Scientist: The target is a DUF4097 domain-containing protein from Thermococcaceae.

Its sequence is: MIFHRIRKVIVNSVNGTITVEGVDDDFVTVEYEIHGEADVEVKQEGDTLIVREKPKERRIFGIIKTSSEGRADIWISVPRNVEVEISSVNGPIKAENCLVRSVNSTNSGITLKGVEVSEVRTVNGSITGSIELAKDLDVKAVNGRIELEIQDIEGDGMITAVNGSIKLTLTEFCDVTIIAKTVNGKVEAPPREGRYELRVHTVNGSVKVEVI

The starting minibinder is: MSFARRAIDLAIAFFEAAAEGGDGGEGLRELLAILQEMLEEEPDPVRRAALEALIEVVAEQIRRRRQ

Modelled complex:
Amino acid sequence: MIFHRIRKVIVNSVNGTITVEGVDDDFVTVEYEIHGEADVEVKQEGDTLIVREKPKERRIFGIIKTSSEGRADIWISVPRNVEVEISSVNGPIKAENCLVRSVNSTNSGITLKGVEVSEVRTVNGSITGSIELAKDLDVKAVNGRIELEIQDIEGDGMITAVNGSIKLTLTEFCDVTIIAKTVNGKVEAPPREGRYELRVHTVNGSVKVEVI
Amino acid sequence: MSFARRAIDLAIAFFEAAAEGGDGGEGLRELLAILQEMLEEEPDPVRRAALEALIEVVAEQIRRRRQ
Repeated sequence: MIFHRIRKVIVNSVNGTITVEGVDDDFVTVEYEIHGEADVEVKQEGDTLIVREKPKERRIFGIIKTSSEGRADIWISVPRNVEVEISSVNGPIKAENCLVRSVNSTNSGITLKGVEVSEVRTVNGSITGSIELAKDLDVKAVNGRIELEIQDIEGDGMITAVNGSIKLTLTEFCDVTIIAKTVNGKVEAPPREGRYELRVHTVNGSVKVEVI
Repeated sequence: MSFARRAIDLAIAFFEAAAEGGDGGEGLRELLAILQEMLEEEPDPVRRAALEALIEVVAEQIRRRRQ
């Protein structure tokens, strides 16, 4: 499926994997593969493309039943300047070489590769990968590890975990004052003074920040 | 999906408070009741799936804290 004149893509899944990749085209493509009893809805509303995956619902004797095993895996290519919002309940998320406004997950891992990103959140799952540009970064994980390489930062940032360790690898281009702490664990961070504050905090876990 | 995002943020805030405050499971039980009420009133199937998953995560954390 091909879509033109898209400025924003919103992707929601319940069980399916979401993969979003930035490309040098000027149009959006959507491909999906259905496994079992699942629905995919793809709808363009103005310059916004909305993609939704869910298991089918059935009504049996007045009771609504949902297929717990129905899923659709989704692959989306976007122009690099298109803003993407991704949410999933159980499906893993991968975003590569794109402009990610937000990623939200309940029970799945989030893998980022070379993205520009602001907000990343998961309850059960790890957040891993690389960020080309972090803009007003706000990363949160409850039960899971955060492991990120960051090439550049614009604006103050906050990276928080509750039950998990945080490992950051920053380049010399990251113009940040590092403020790192934990309640139960170790903190390893170099002294560094910069234009923006980068706050890194966990409750149960260690914090390690490296500059390369 | 502003509603589902707000529900996740609410859950994260309660988990943070429970971990830092050491109040046991009382705050988490309050969160569970809120999420269950939201589920009862939510017609959208994607939002319902997100609420059901959050409810299970909170319920599991409450069970673990009893041990």

Every structure and effect on binding here is a computational judgment from a model's view of the interface, not a measurement.

In the first round, the binder gets F to Y at position 15 and A to I at position 50. What happens?

Colleague: F15, on the binder's first helix, rests against target V142, while A50, on its third helix, grazes target V89. The pair is predicted to impair binding and is dropped. Y15 moves to target V162, I50 only brushes target T106, and a salt bridge from binder D44 to target R52 disappears. Neither edit can be blamed separately.

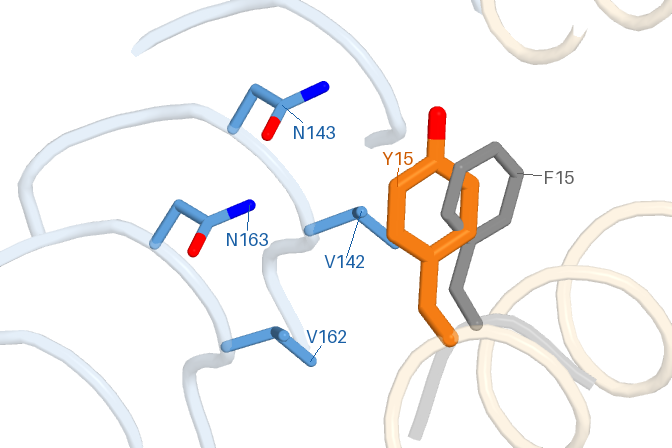
F to Y at position 15 near target V142 and V162, with the old side chain gray, the new one orange and target residues blue. These views use one predicted model apiece and draw its polar contacts as dashes; a bond that most other predictions lack is treated as absent in the text.

Scientist: What about I to Q at position 12?

Colleague: Binder I12 lies against target R121, K140 and V142. The variant ranks far lower, and the model cannot place it reliably. A polar amide probably suits this patch poorly, since valine and the stems of arginine and lysine offer a largely nonpolar surface.

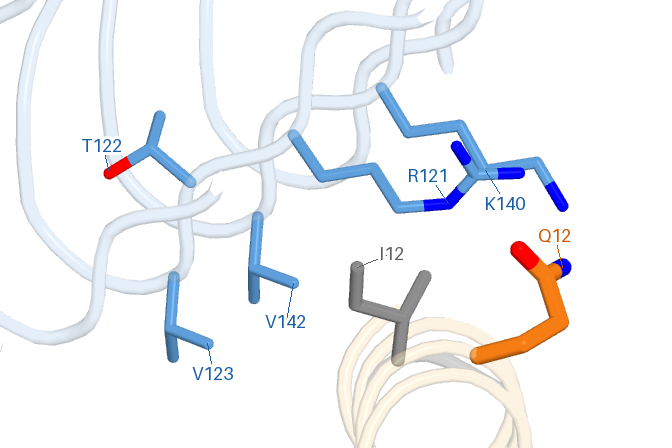
I to Q at position 12, overlaid on the earlier pose beside target R121, K140 and V142.

Scientist: And D to W at position 9?

Colleague: Binder D9 forms a salt bridge with target R121. Tryptophan is predicted to be very harmful, leaving no dependable binding geometry. It removes the negative charge and adds a large ring, and either could be responsible.

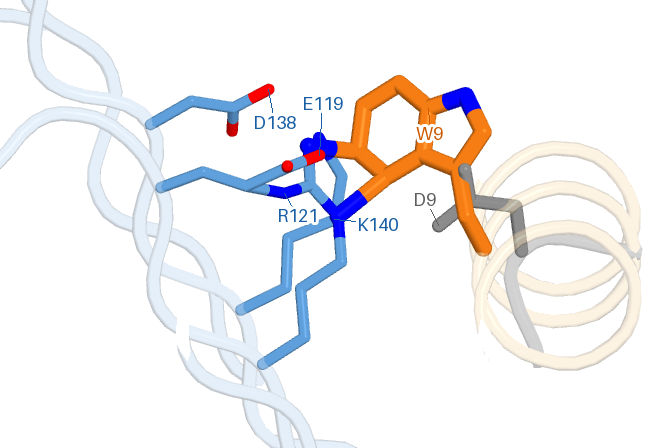
D to W at position 9, with target E119, R121, D138 and K140.

Scientist: Suppose we combine F to Q at position 15 with L to F at position 54?

Colleague: Binder F15 touches target V142, and binder L54 touches target T106. This is a much poorer predicted binder, with no trustworthy placement. Lost nonpolar contact at 15 or crowding at 54 might explain it. The starting sequence remains the best design so far.

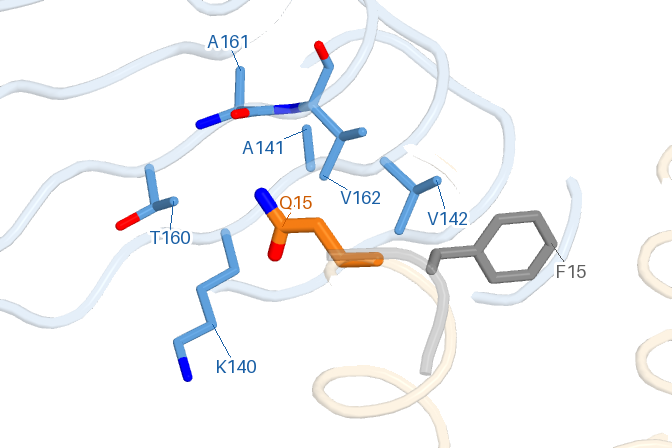
F to Q at position 15, overlaid on the earlier pose near target V142 and V162.

Scientist: How does A to Y at position 19 fare?

Colleague: Binder A19 sits against target V203. Tyrosine ranks lower, although it keeps that contact, reaches target V162 and hydrogen-bonds to target N163. Those added contacts don't explain the loss, and alanine stays.

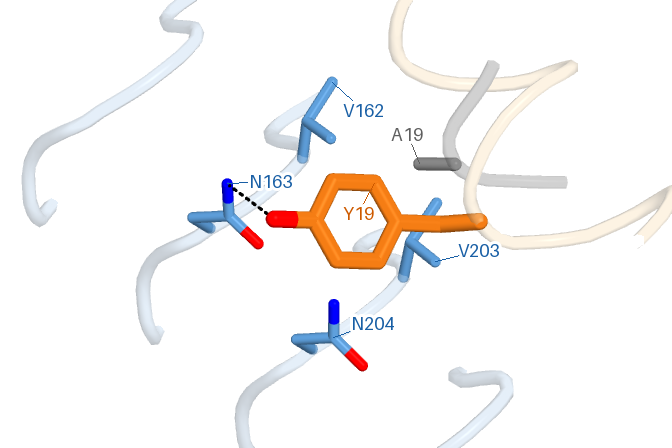
A to Y at position 19, with target V162, N163 and V203.

Scientist: What comes of R to E at position 5 together with I to V at position 12?

Colleague: Binder R5 makes a salt bridge with target E119 but lies near the similarly charged target R121. Binder I12 touches target R121, K140 and V142. The pair is predicted to improve binding, and both edits are carried forward.

E5 hydrogen-bonds to target S102, though it now faces a like charge in target E119. V12 keeps target K140 and V142, and binder D9 gains a salt bridge to that lysine. The extra charge pairing may help, but this round doesn't separate the edits.

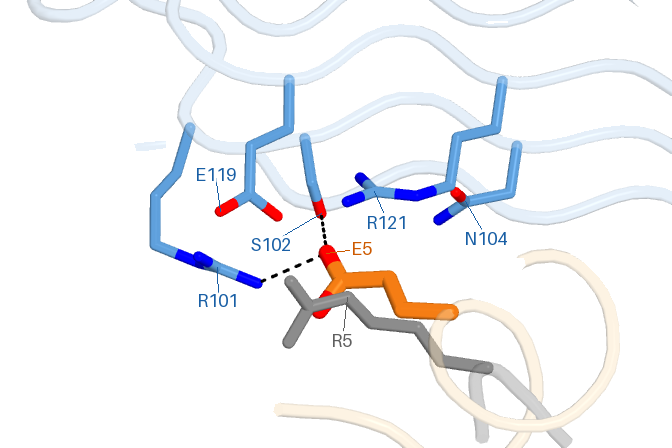
R to E at position 5, with target S102, E119 and R121.

Scientist: From there, what does V to M at position 12 do?

Colleague: Binder V12 contacts target K140 and V142. Methionine is predicted to be harmless but no better, so valine stays. The longer chain also reaches target T160, A161 and V162. Given the glutamine result, nonpolar character seems to matter more here than reach.

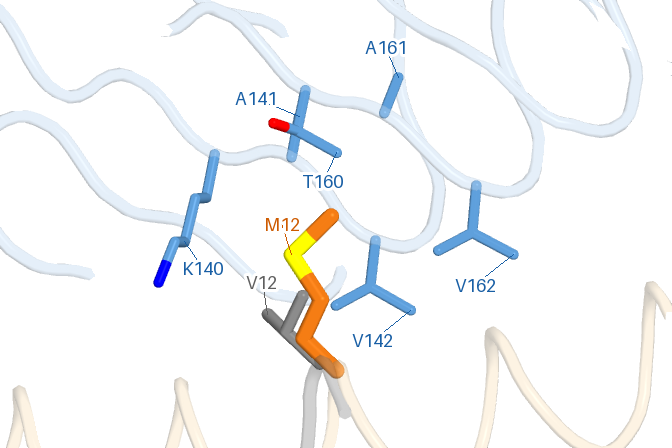
V to M at position 12, with target K140, V142, T160 and V162.

Scientist: And A to M at position 50?

Colleague: Binder A50 only skims target V89 and T106. The variant is a far better predicted binder and becomes the best design so far.

M50 itself makes just glancing contact with target N104, S105, T106 and V123, but the binder settles into a different position. Its I8 gains target T122, its D9 leans against target K140, and its V12 leaves target V142. The benefit may come from this reseating more than from anything methionine grips directly.

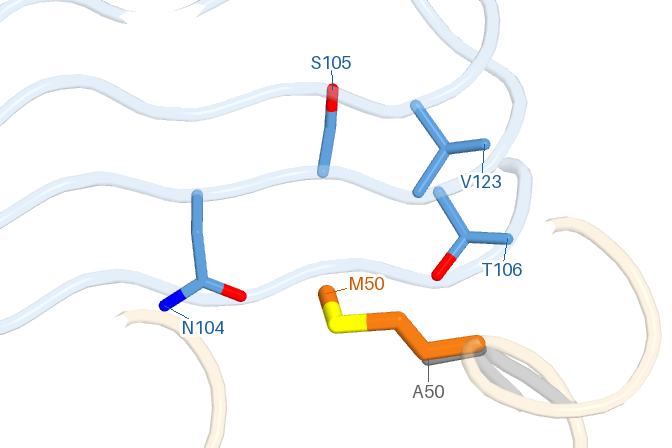
A to M at position 50 near target N104, S105, T106 and V123, with the old binder overlaid on the new pose.

Scientist: What if we make E to R at position 5 and I to Y at position 8?

Colleague: Binder E5 now lies against target E119 and R121, and binder I8 against target R121, T122 and V123. Together the edits are predicted to impair binding severely, so neither is kept. The binder shifts, R5 pairs with target E119, and Y8 hydrogen-bonds to the backbone of target S105 and T106. These attractive-looking contacts may come at the cost of the overall fit.

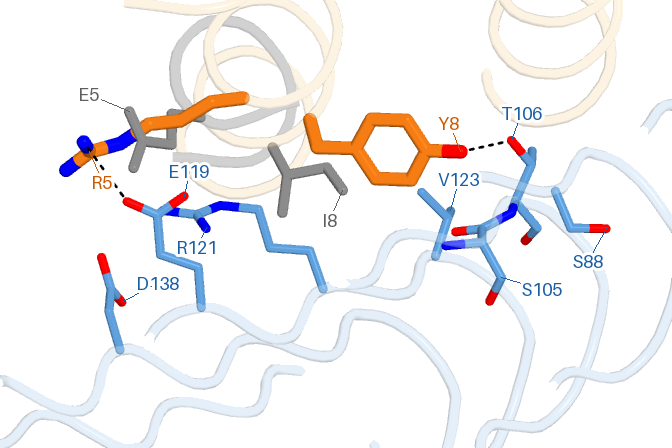
I to Y at position 8 and E to R at position 5, with target S105, T106, E119 and R121.

Scientist: What about I to Y at position 8 alone?

Colleague: That replaces the same isoleucine over target R121, T122 and V123, and it also ranks far lower. Y8 hydrogen-bonds to the backbone of target T122 and V123 and reaches target K140 and V142. Meanwhile, binder D9 stops resting on target K140, and binder V12 loses target V162. Tyrosine alone is enough to do the damage, perhaps because its ring disturbs how neighboring side chains sit.

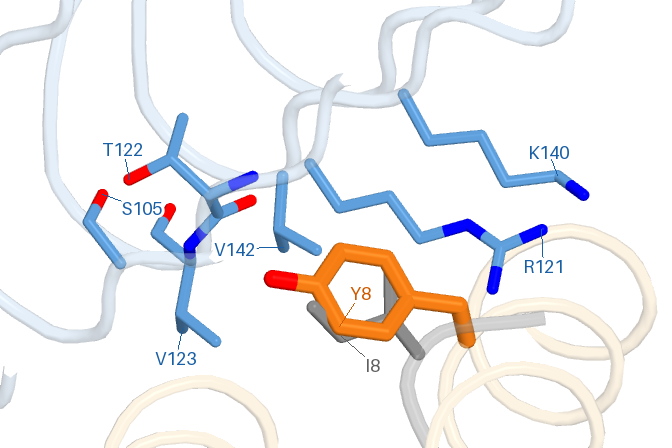
I to Y at position 8, with target R121, T122, V123 and K140.

Scientist: How about V to N at position 57?

Colleague: Binder V57, on the third helix, touches target N143. The edit is predicted to be harmful, so valine stays. N57 hydrogen-bonds to target N107 and N124, but the binder moves, and its I8 loses target T122 and V123. The new polar contacts may be a poor trade for that packing.

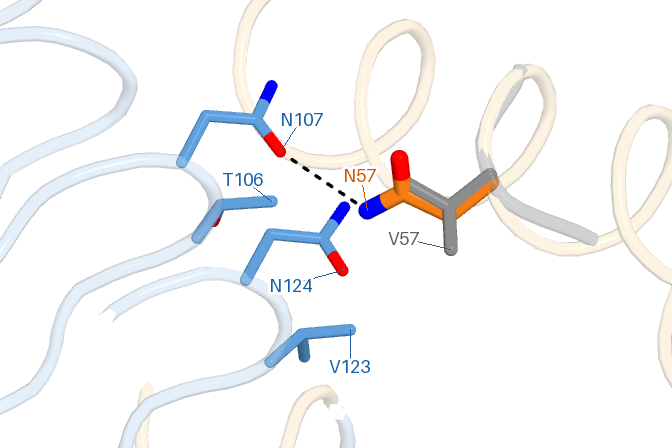
V to N at position 57 near target N107 and N124, with the old binder overlaid on the new pose.

Scientist: What happens with M to L at position 50?

Colleague: Binder M50 lightly brushes target N104, S105, T106 and V123. Leucine ranks about level, and methionine is retained. L50 rests on target T106, while binder I8 loses target T122. Either of these larger nonpolar side chains seems to serve. Isoleucine appeared only alongside another edit, so its own effect is unknown.

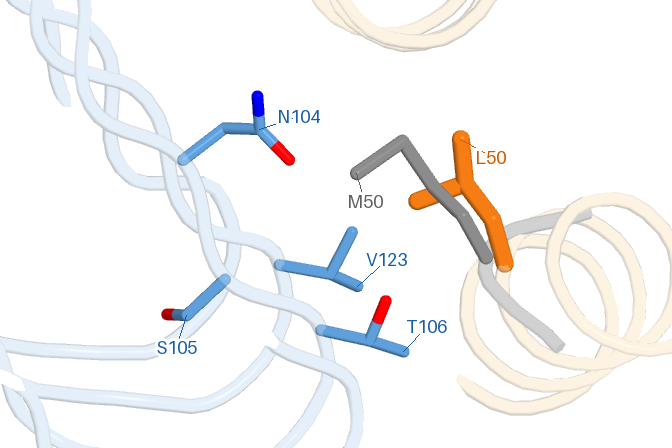
M to L at position 50, with target N104, S105, T106 and V123.

Scientist: And E to G at position 5?

Colleague: Binder E5 lies against target E119 and R121, despite sharing a charge with the former. Glycine gives a much poorer predicted binder and hardly reaches target R121. Any relief from repulsion is probably outweighed by lost packing or by glycine's tendency to loosen a helix.

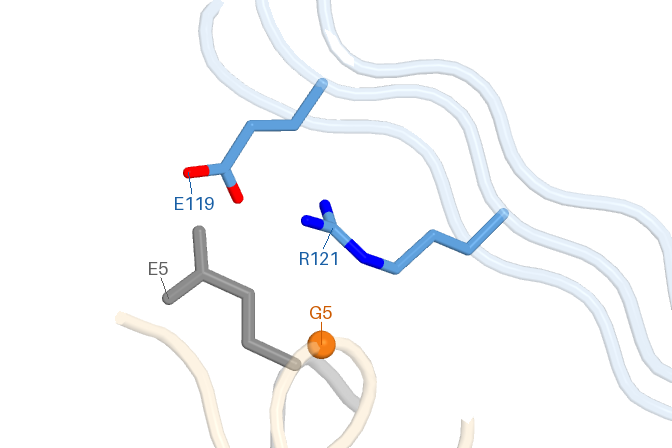
E to G at position 5, with target E119 and R121.

Scientist: What does E to R at position 5 do on its own?

Colleague: Again we start with glutamate beside target E119 and R121. Arginine is predicted to be helpful and joins the best design so far. It forms a salt bridge with target E119 and still lies along target R121, despite their like charges.

Turning repulsion from that glutamate into attraction plausibly explains the gain. The opposite edit was part of an earlier improvement, but it came with valine at 12 and before the binder shifted, so it never showed that glutamate itself was preferable.

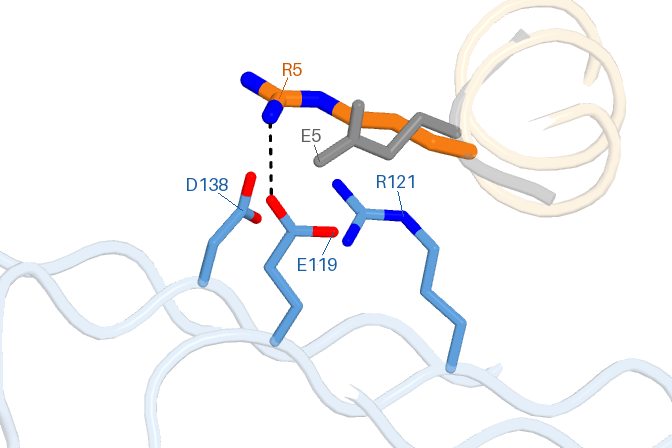
E to R at position 5, with target E119, R121 and D138.

Scientist: Take I to V at position 8 with F to Y at position 15. How does that round go?

Colleague: Binder I8 covers target R121, T122 and V123, and binder F15 now touches target V162. The combination ranks far lower and has no reliable docking arrangement. Valine might underfill its site, or the added hydroxyl might be unwelcome, but this round can't tell us which.

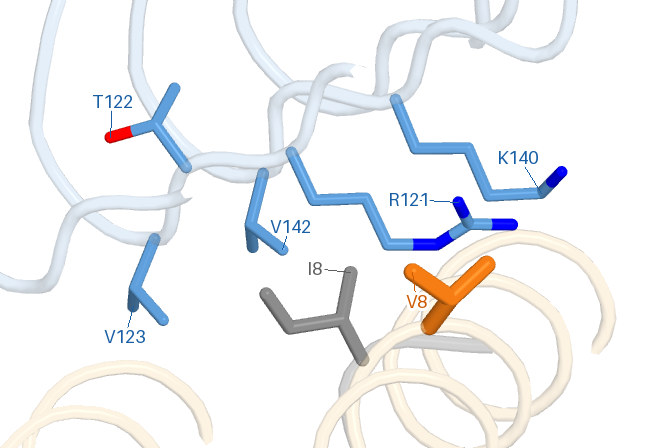
I to V at position 8, overlaid on the earlier pose near target R121, T122 and V123.

Scientist: What about A to E at position 4 plus D to Q at position 9?

Colleague: Binder A4 touches target N104. Binder D9 forms salt bridges with target R121 and K140, although the acidic target D138 is close. The pair is predicted to be strongly harmful and is discarded. E4 still touches target N104, but Q9 scarcely reaches target K140, and binder V12 loses target K140 and T160. Losing the salt bridges is a likely cause, consistent with the tryptophan result, though position 4 may contribute.

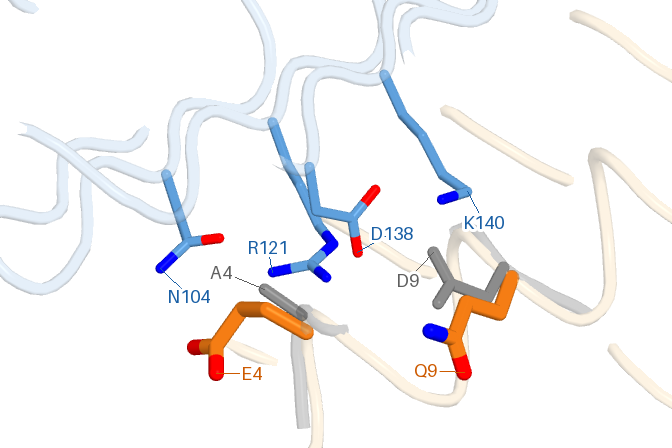
D to Q at position 9 and A to E at position 4, with target N104, R121 and K140.

Scientist: And F to Y at position 15 by itself?

Colleague: Binder F15 rests on target V162. Tyrosine is predicted to impair binding greatly, so phenylalanine stays. Y15 keeps that contact, while binder V57 loses target V142. So small a change in contacts doesn't fully explain the drop. A hydroxyl may be costly beside this nonpolar surface, which would fit the lower ranking of every variant with tyrosine or glutamine here.

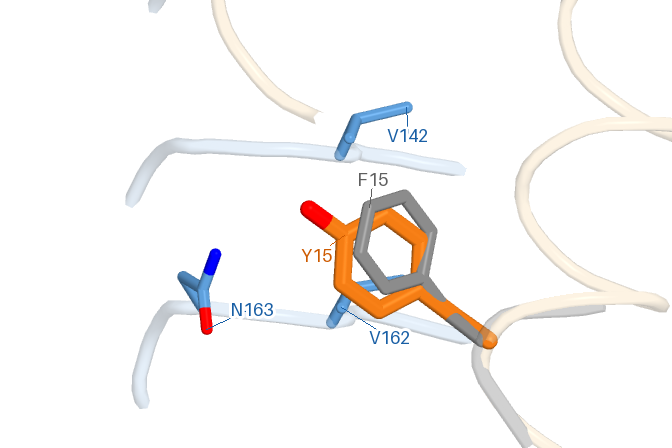
F to Y at position 15, with target V142, V162 and N163.

Scientist: Which design comes out best overall?

Colleague: It carries I to V at position 12 and A to M at position 50, with position 5 back at its original arginine. It is a far better predicted binder than the start, and its interface is modelled with confidence.

Its sequence is: MSFARRAIDLAVAFFEAAAEGGDGGEGLRELLAILQEMLEEEPDPVRRAMLEALIEVVAEQIRRRRQ

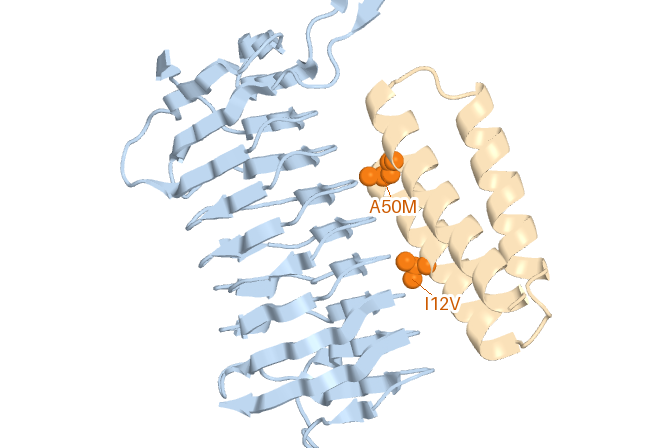
The whole final complex, with the target pale blue, the binder pale orange and side chains that differ from the start as orange spheres.

Scientist: So what does this target want from a binder?

Colleague: The predictions favor matched charges beside a run of nonpolar contacts. On the binder's first helix, that means arginine at 5 for target E119 and aspartate at 9 for target R121 and K140. They favor isoleucine at 8 over target R121, T122 and V123, a nonpolar residue such as valine or methionine at 12, and phenylalanine at 15 against target V162. Alanine is preferred to tyrosine at 19. Binder E20 pairs with target K181, though no edit tests it.

On the third helix, they favor methionine or leucine at 50, apparently to seat the binder, and valine at 57 against target V142 and N143. Binder A53 and L54 rest on target V123, but neither is tested alone.

The predictions argue against tyrosine at 8 or 15, glycine at 5, amides at 12 or 57, and giving up the acid at 9. They also caution against adding hydrogen bonds for their own sake, since variants that gain them at 8, 19 and 57 all rank lower.